Student: A lone arginine ahead of a run of glycines marks one loop of our target, an HMA domain-containing protein. What would a nanobody need in order to bind this protein?

The target sequence is: MALFGSKKAITLSVEGMTCEHCEMKVRNALSGVNGVKKVVKVDRGGGVAVVSTNAKSEVTADALVQAVSDAGYTAKA

The starting nanobody is: EVQLVESGGGLVQPGRSLTLSCAASGSISGDYLVGWYRQAPGKQRELVAAIVFDEKFYADSVKGRFTISRDNAKNSIYLQMNSLRPEDTALYYCAREELGTSSKEYWGQGTQVTVSS

Predicted complex (target, then binder):
Amino acid sequence: MALFGSKKAITLSVEGMTCEHCEMKVRNALSGVNGVKKVVKVDRGGGVAVVSTNAKSEVTADALVQAVSDAGYTAKA
Amino acid sequence: EVQLVESGGGLVQPGRSLTLSCAASGSISGDYLVGWYRQAPGKQRELVAAIVFDEKFYADSVKGRFTISRDNAKNSIYLQMNSLRPEDTALYYCAREELGTSSKEYWGQGTQVTVSS
């Protein structure tokens, strides 16, 4: 681990993204979660999303999964 | 400018293994997503495996069979592919994407993996 405060990334499996609009909806949902620094990747082909968080972030995988679920897609960490 | 060169593709029988290599002309450590994508004919390109900071992740379709690794001294990224299946047939690309505010990304030319009897 780094000697300073560590940067974190959270990876989710995401099902049901069948089109470009689906990726955008998932991206928007994830970006709206407090503590998310950047939605690094939403890849419907691989069914995966990657989010970076601030070093002091309280954001959890559960919060991200819930945000994706609220947008209409199934996610798990 | 960073150049990425993939190698190690080929024709193999189902159940066999291959190791893909990606040599980078610049750093692959730091604030980057480095990873492997694949694109099969008639399908969209998909992320297969990646390293973000010190964490690895895999698409569900390859978990338990593929392993990504990074050798910072050689500026290289590897994909060990075990238990290959015909559906793994694709052109495999290595890529580096910056995690900061920049949207720069660099891609290799791809290496073909064909899994067939």

Tutor: We can follow the edits, comparing each mutant with the working design, the best one so far. All structures and effects here are model predictions, untested by experiment. Numbering runs sequentially along each chain, with no antibody scheme. The starting nanobody has no reliable placement on the target.

Student: What is your best estimate for F to E at position 57 with A to R at position 59, both in CDR2: do they strengthen, weaken or preserve binding?

Tutor: They weaken it, by this estimate. Two nonpolar side chains become charged, but neither design has a trustworthy pose, so contacts cannot explain the loss. The start remains the working design.

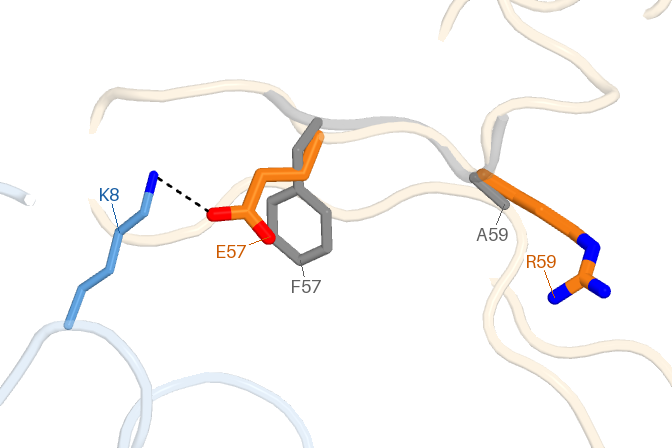
F to E at position 57 and A to R at position 59, with the old binder overlaid on the new pose, old side chains gray, new ones orange and target K8 blue. Each close-up shows one of several predicted models, with close polar atoms joined by dashes; the text counts only contacts that most of the models share.

Student: Does L to D at position 99, in CDR3, improve complementarity with the target?

Tutor: No, predicted binding worsens. Aspartate puts a short, charged group in place of a hydrophobic one. The position may prefer nonpolar character, though the placement is too uncertain to show why.

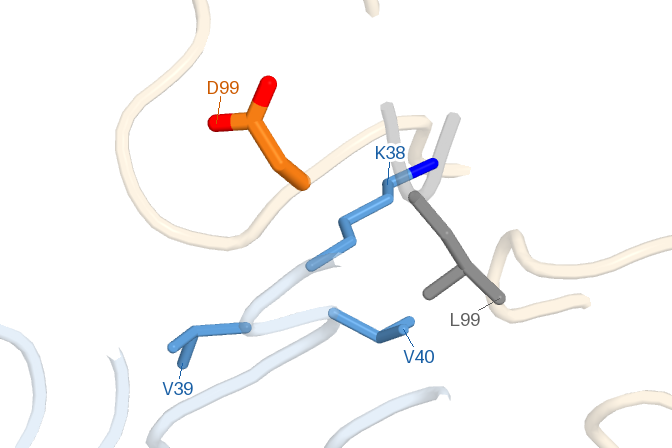
L to D at position 99 with target K38, V39 and V40, the old binder overlaid on the new pose.

Student: What does D to W at position 31 do to the strength of the complex?

Tutor: It weakens it, in the model. CDR1 trades a negative charge for a large aromatic ring, and there is still no dependable interface to interpret.

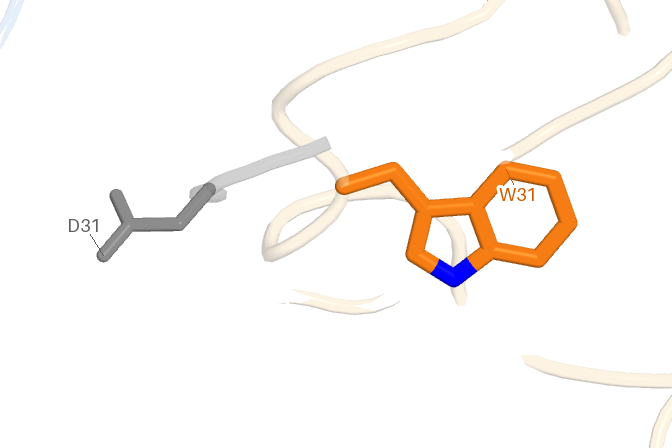
D to W at position 31, the old binder overlaid on the new pose, with no target residue near enough to draw.

Student: Suppose D to W at position 31 comes with G to Y at position 100. Better, worse or tie?

Tutor: Worse than the start, as predicted. The second edit replaces a flexible CDR3 glycine with another aromatic residue. The binder still has no settled placement, and neither edit is kept.

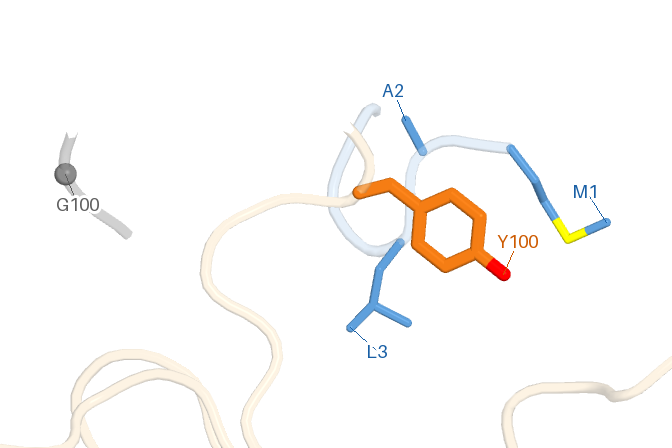
G to Y at position 100 with target M1, A2 and L3, the old binder overlaid on the new pose.

Student: Would you expect F to D at position 57, alone, to strengthen, weaken or preserve binding?

Tutor: Weaken it, by this estimate. Both mutants with an acid here fare worse, which suggests that negative charge is unwelcome, although no reliable contacts support that reading.

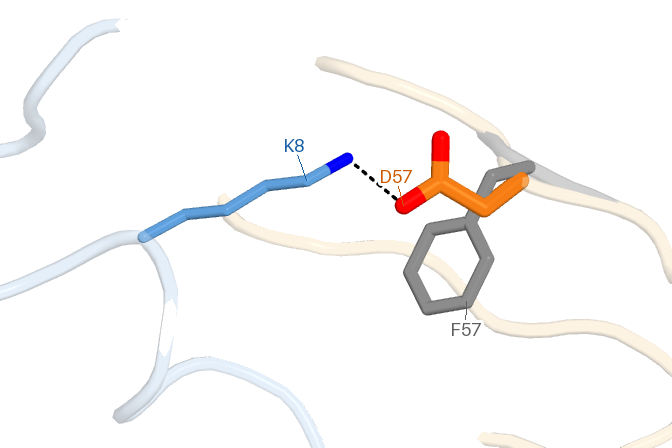
F to D at position 57 with target K8, the old binder overlaid on the new pose.

Student: Do K to T at position 56 and L to I at position 99 improve the fit?

Tutor: Yes, predicted binding improves, and this becomes the working design. Where there was no clear pose, the binder now has one, with its I99 resting against target V40. Its T56, in CDR2, makes no lasting contact. Isoleucine branches closer to the backbone than leucine and may fit that valine better, but removing a lysine could also help near a lysine-rich surface. The credit belongs to the pair.

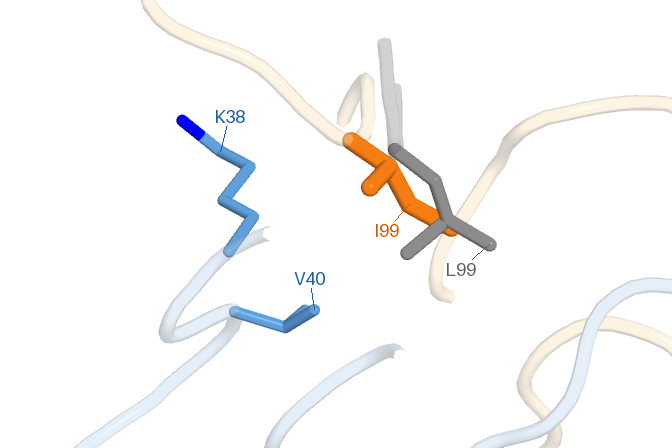
L to I at position 99 with target K38 and V40.

Student: How does V to R at position 52, in CDR2, affect the strength of the complex?

Tutor: It weakens it greatly, in the prediction. Binder V52 lies against target A9, a small nonpolar pairing, and with arginine the pose is no longer credible. A long, charged side chain probably has too little room there.

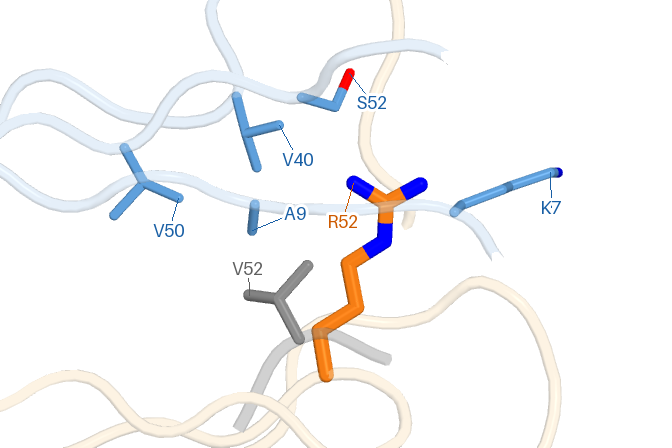
V to R at position 52, overlaid on the earlier pose, with target K7, A9, V40, V50 and S52.

Student: How would you tag D to E at position 54: better, worse or tie?

Tutor: A predicted tie. Neither acid at this CDR2 position keeps contact with the target, so one extra methylene plausibly matters little. The working design retains D54.

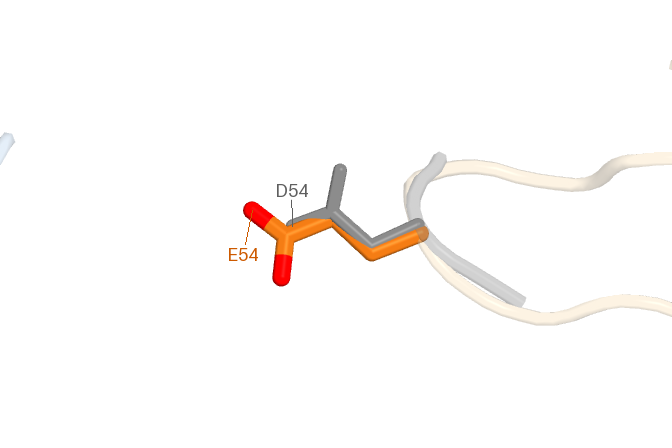
D to E at position 54, with no target residue near enough to draw.

Student: What is your estimate for binding with V to T at position 52 and F to D at position 53?

Tutor: Much weaker, by this estimate. In the working design, V52 meets target A9 and F53 lies against target K7, whereas the mutant cannot be placed with confidence. An acid might seem a natural partner for lysine, but lysine also has a hydrocarbon stem that a ring can cover. Lost nonpolar packing is a likely cause, though neither edit can be singled out.

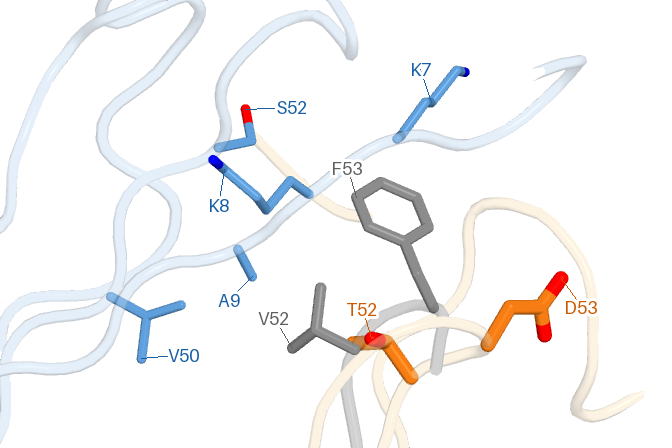
V to T at position 52 and F to D at position 53, overlaid on the earlier pose, with target K7, K8, A9, V50 and S52.

Student: Does E to F at position 55, together with I to D at position 99, improve complementarity?

Tutor: No, modelled binding worsens sharply. Before the edits, binder E55 touches target A9 and binder I99 touches target V40. Afterward, no reliable pose remains. Aspartate is a poor partner for valine and also hurts the starting design, but the phenylalanine may share the blame.

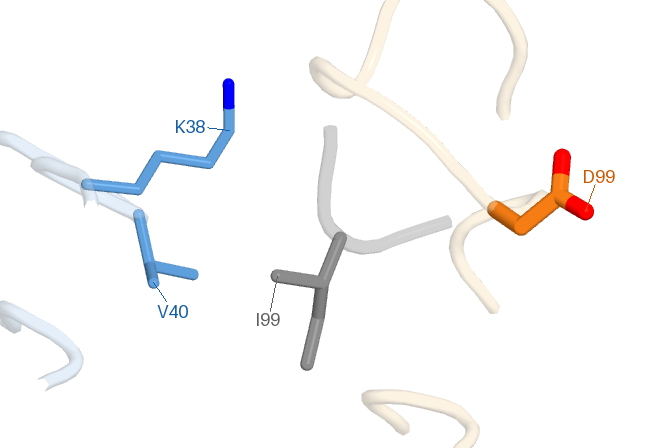
I to D at position 99, overlaid on the earlier pose, with target K38 and V40.

Student: What does E to Q at position 97, in CDR3, do to the complex?

Tutor: It is predicted to weaken it. Binder E97 forms a salt bridge with target K41, and with glutamine the placement becomes uncertain. Glutamine is nearly the same size but neutral, so the charge itself appears to matter.

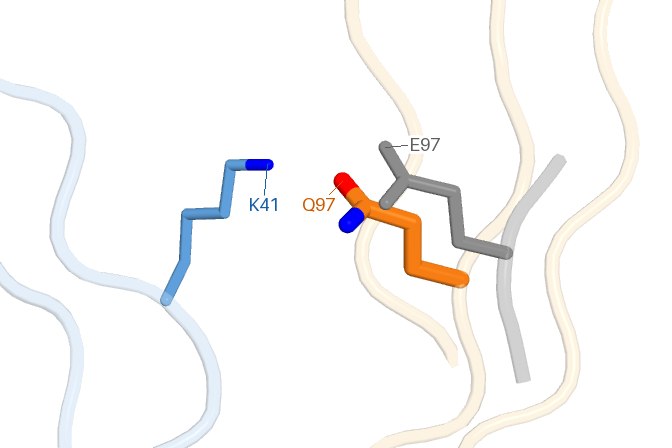
E to Q at position 97 with target K41.

Student: Better, worse or tie for Y to F at position 58?

Tutor: Tie, as computed. The edit removes a hydroxyl from a CDR2 ring that has no persistent target contact in either form. Y58 stays.

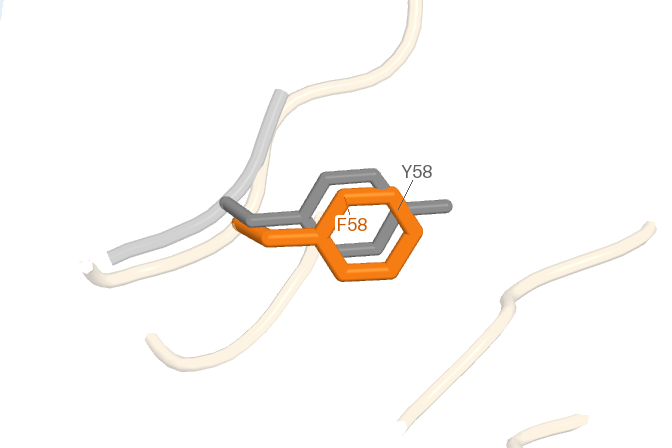
Y to F at position 58, with no target residue near enough to draw.

Student: Would T to E at position 101 strengthen, weaken or preserve binding?

Tutor: Preserve it, by this estimate. T101 in CDR3 only grazes target K38, and the glutamate holds no steady contact. Adding an acid in the neighborhood of a lysine does not guarantee a salt bridge. The edit is not carried forward.

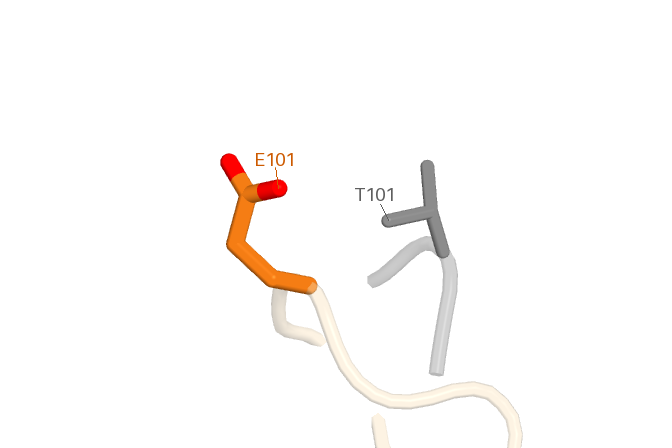
T to E at position 101, the old binder overlaid on the new pose, with no target residue near enough to draw.

Student: Do D to A at position 31 and F to T at position 57 improve the match to the target?

Tutor: No, predicted binding is far worse, and the pose becomes unreliable. Alanine cannot make the salt bridge that binder D31 forms with target K7. Threonine replaces a ring that covers target T11, V48 and V50 with something smaller and more polar. Either change, or both, could be responsible.

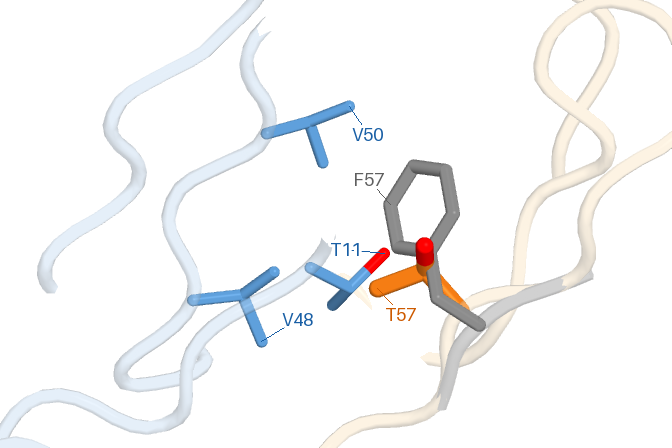
F to T at position 57, overlaid on the earlier pose, with target T11, V48 and V50.

Student: What does E to V at position 55 do to binding strength?

Tutor: Nothing notable, in the model. The binder's glutamate sits against target A9, while valine just brushes A9 and T11. The charge seems dispensable here, unlike that of binder E97. The working design keeps E55.

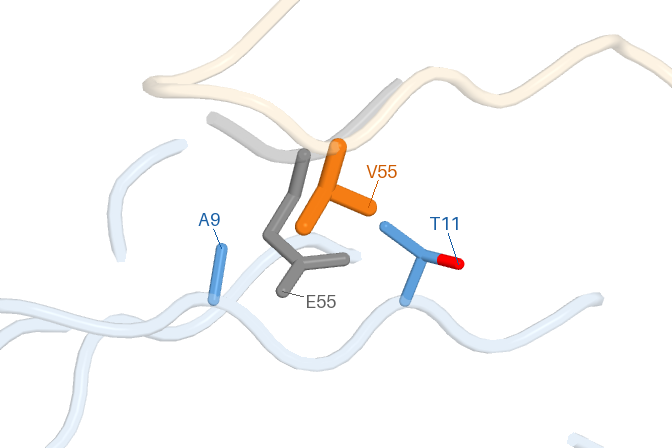
E to V at position 55 with target A9 and T11.

Student: Which tag goes on I to W at position 99: better, worse or tie?

Tutor: Worse, by a wide predicted margin. Isoleucine nestles against target V40, but the tryptophan mutant has no convincing placement. Since aspartate also does poorly, I infer that this spot needs a nonpolar side chain of a particular size and shape.

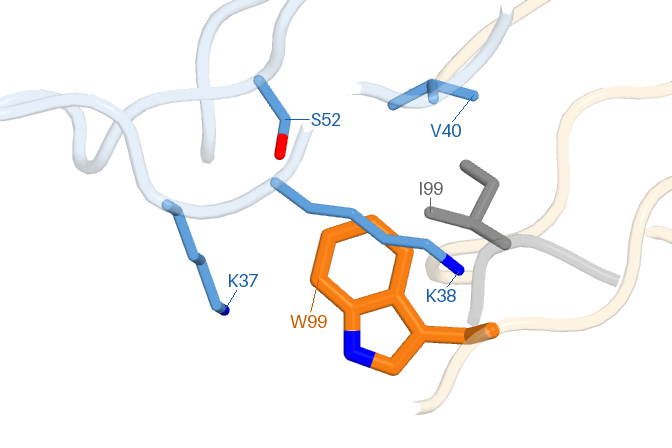
I to W at position 99 with target K37, K38, V40 and S52.

Student: Could you estimate whether L to Y at position 33 strengthens, weakens or preserves binding?

Tutor: It weakens it severely, by this estimate. L33 in CDR1 fits against target V40 and K41, and tyrosine leaves the pose in doubt. Those target residues also meet binder I99 and E97, so a longer, rigid side chain may crowd several interactions at once.

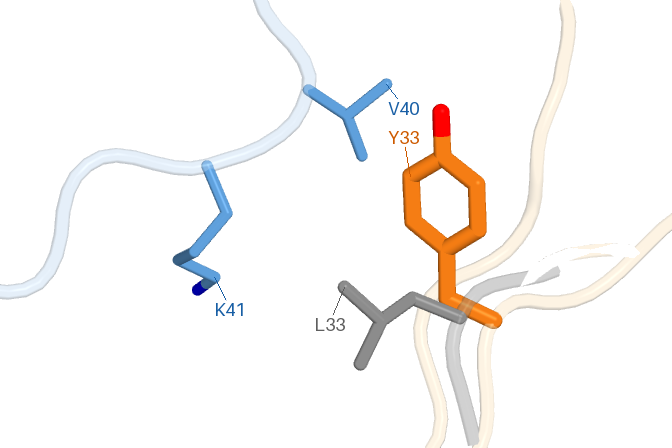
L to Y at position 33, overlaid on the earlier pose, with target V40 and K41.

Student: Does F to W at position 57 improve complementarity?

Tutor: No, predicted binding is about unchanged. The larger ring keeps target T11 and V48 and reaches G46, but gives up V50. The gain may simply offset the loss, and the working design stays as it is.

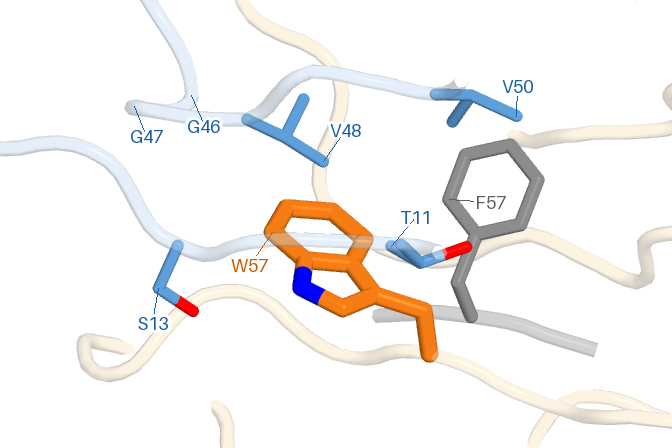
F to W at position 57 with target T11, S13, G46, G47, V48 and V50.

Student: What does F to V at position 57 do to the strength of the complex?

Tutor: It strengthens it greatly, in the prediction, and this becomes the working design. Valine keeps the contact with target V50 while letting go of T11 and V48. Nearby, binder V52 gains target V50, and binder F53 gains target S52. A compact nonpolar residue may let CDR2 settle more closely than either ring allows. Threonine is similar in size, but it is polar and appears only alongside the loss of binder D31, so that mutant is no clean test of size.

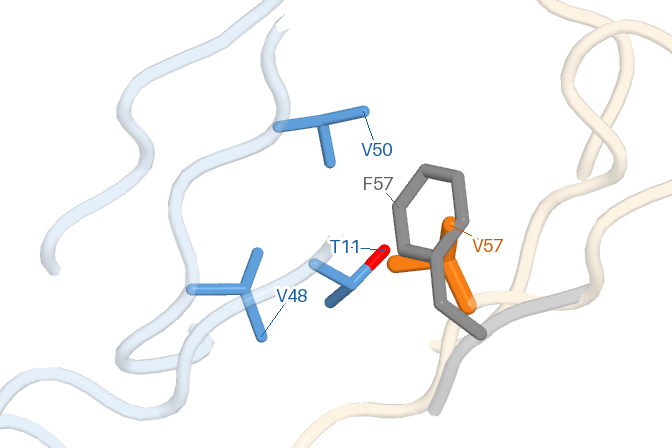
F to V at position 57 with target T11, V48 and V50.

Student: Which design is best overall?

Tutor: That one, which carries K to T at position 56, F to V at position 57 and L to I at position 99. It is predicted to bind far better than the start, with moderate confidence in the interface.

Its sequence is: EVQLVESGGGLVQPGRSLTLSCAASGSISGDYLVGWYRQAPGKQRELVAAIVFDETVYADSVKGRFTISRDNAKNSIYLQMNSLRPEDTALYYCAREEIGTSSKEYWGQGTQVTVSS

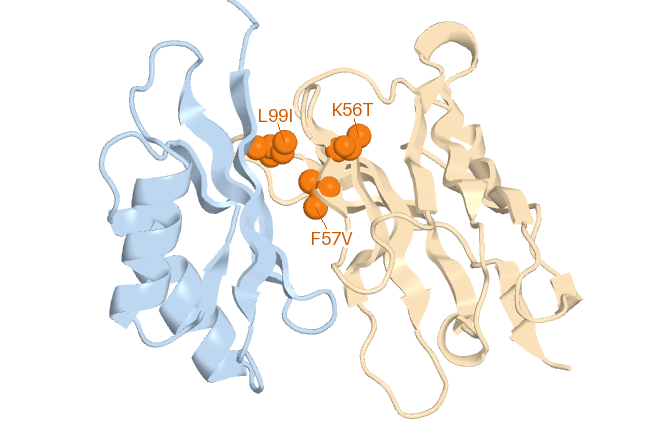
The whole final complex, with the target pale blue, the binder pale orange and the side chains that differ from the start as orange spheres.

Student: So what does this target want from a binder?

Tutor: The predictions favor modestly sized nonpolar side chains against its strands. Binder V52 and V57 share target V50, while binder L33 and I99 share target V40. The ring of binder F53 spreads over target K7, K8, A9 and S52. Acids suit the places where they pair with a lysine: binder D31 with target K7, and binder E97 with target K41. Only the latter bridge is probed by a single edit.

Binder I99 and G100 add backbone hydrogen bonds with target K38. The framework also takes part, with hydrogen bonds from Y37 to target K41, Q44 to the target's loop arginine R44, and D60 to target S13, plus a backbone one between L47 and target D43. No mutant tests those framework residues. The edits at binder positions 54, 58 and 101, and valine at 55, make little difference.

The predictions disfavor arginine at binder position 52, polar replacements at 52 and 53 together, large aromatics at 33 or 99, acids at 57 or 99, and loss of the charge at 97. They favor keeping the salt bridges and choosing nonpolar side chains for fit, even when that means a smaller one.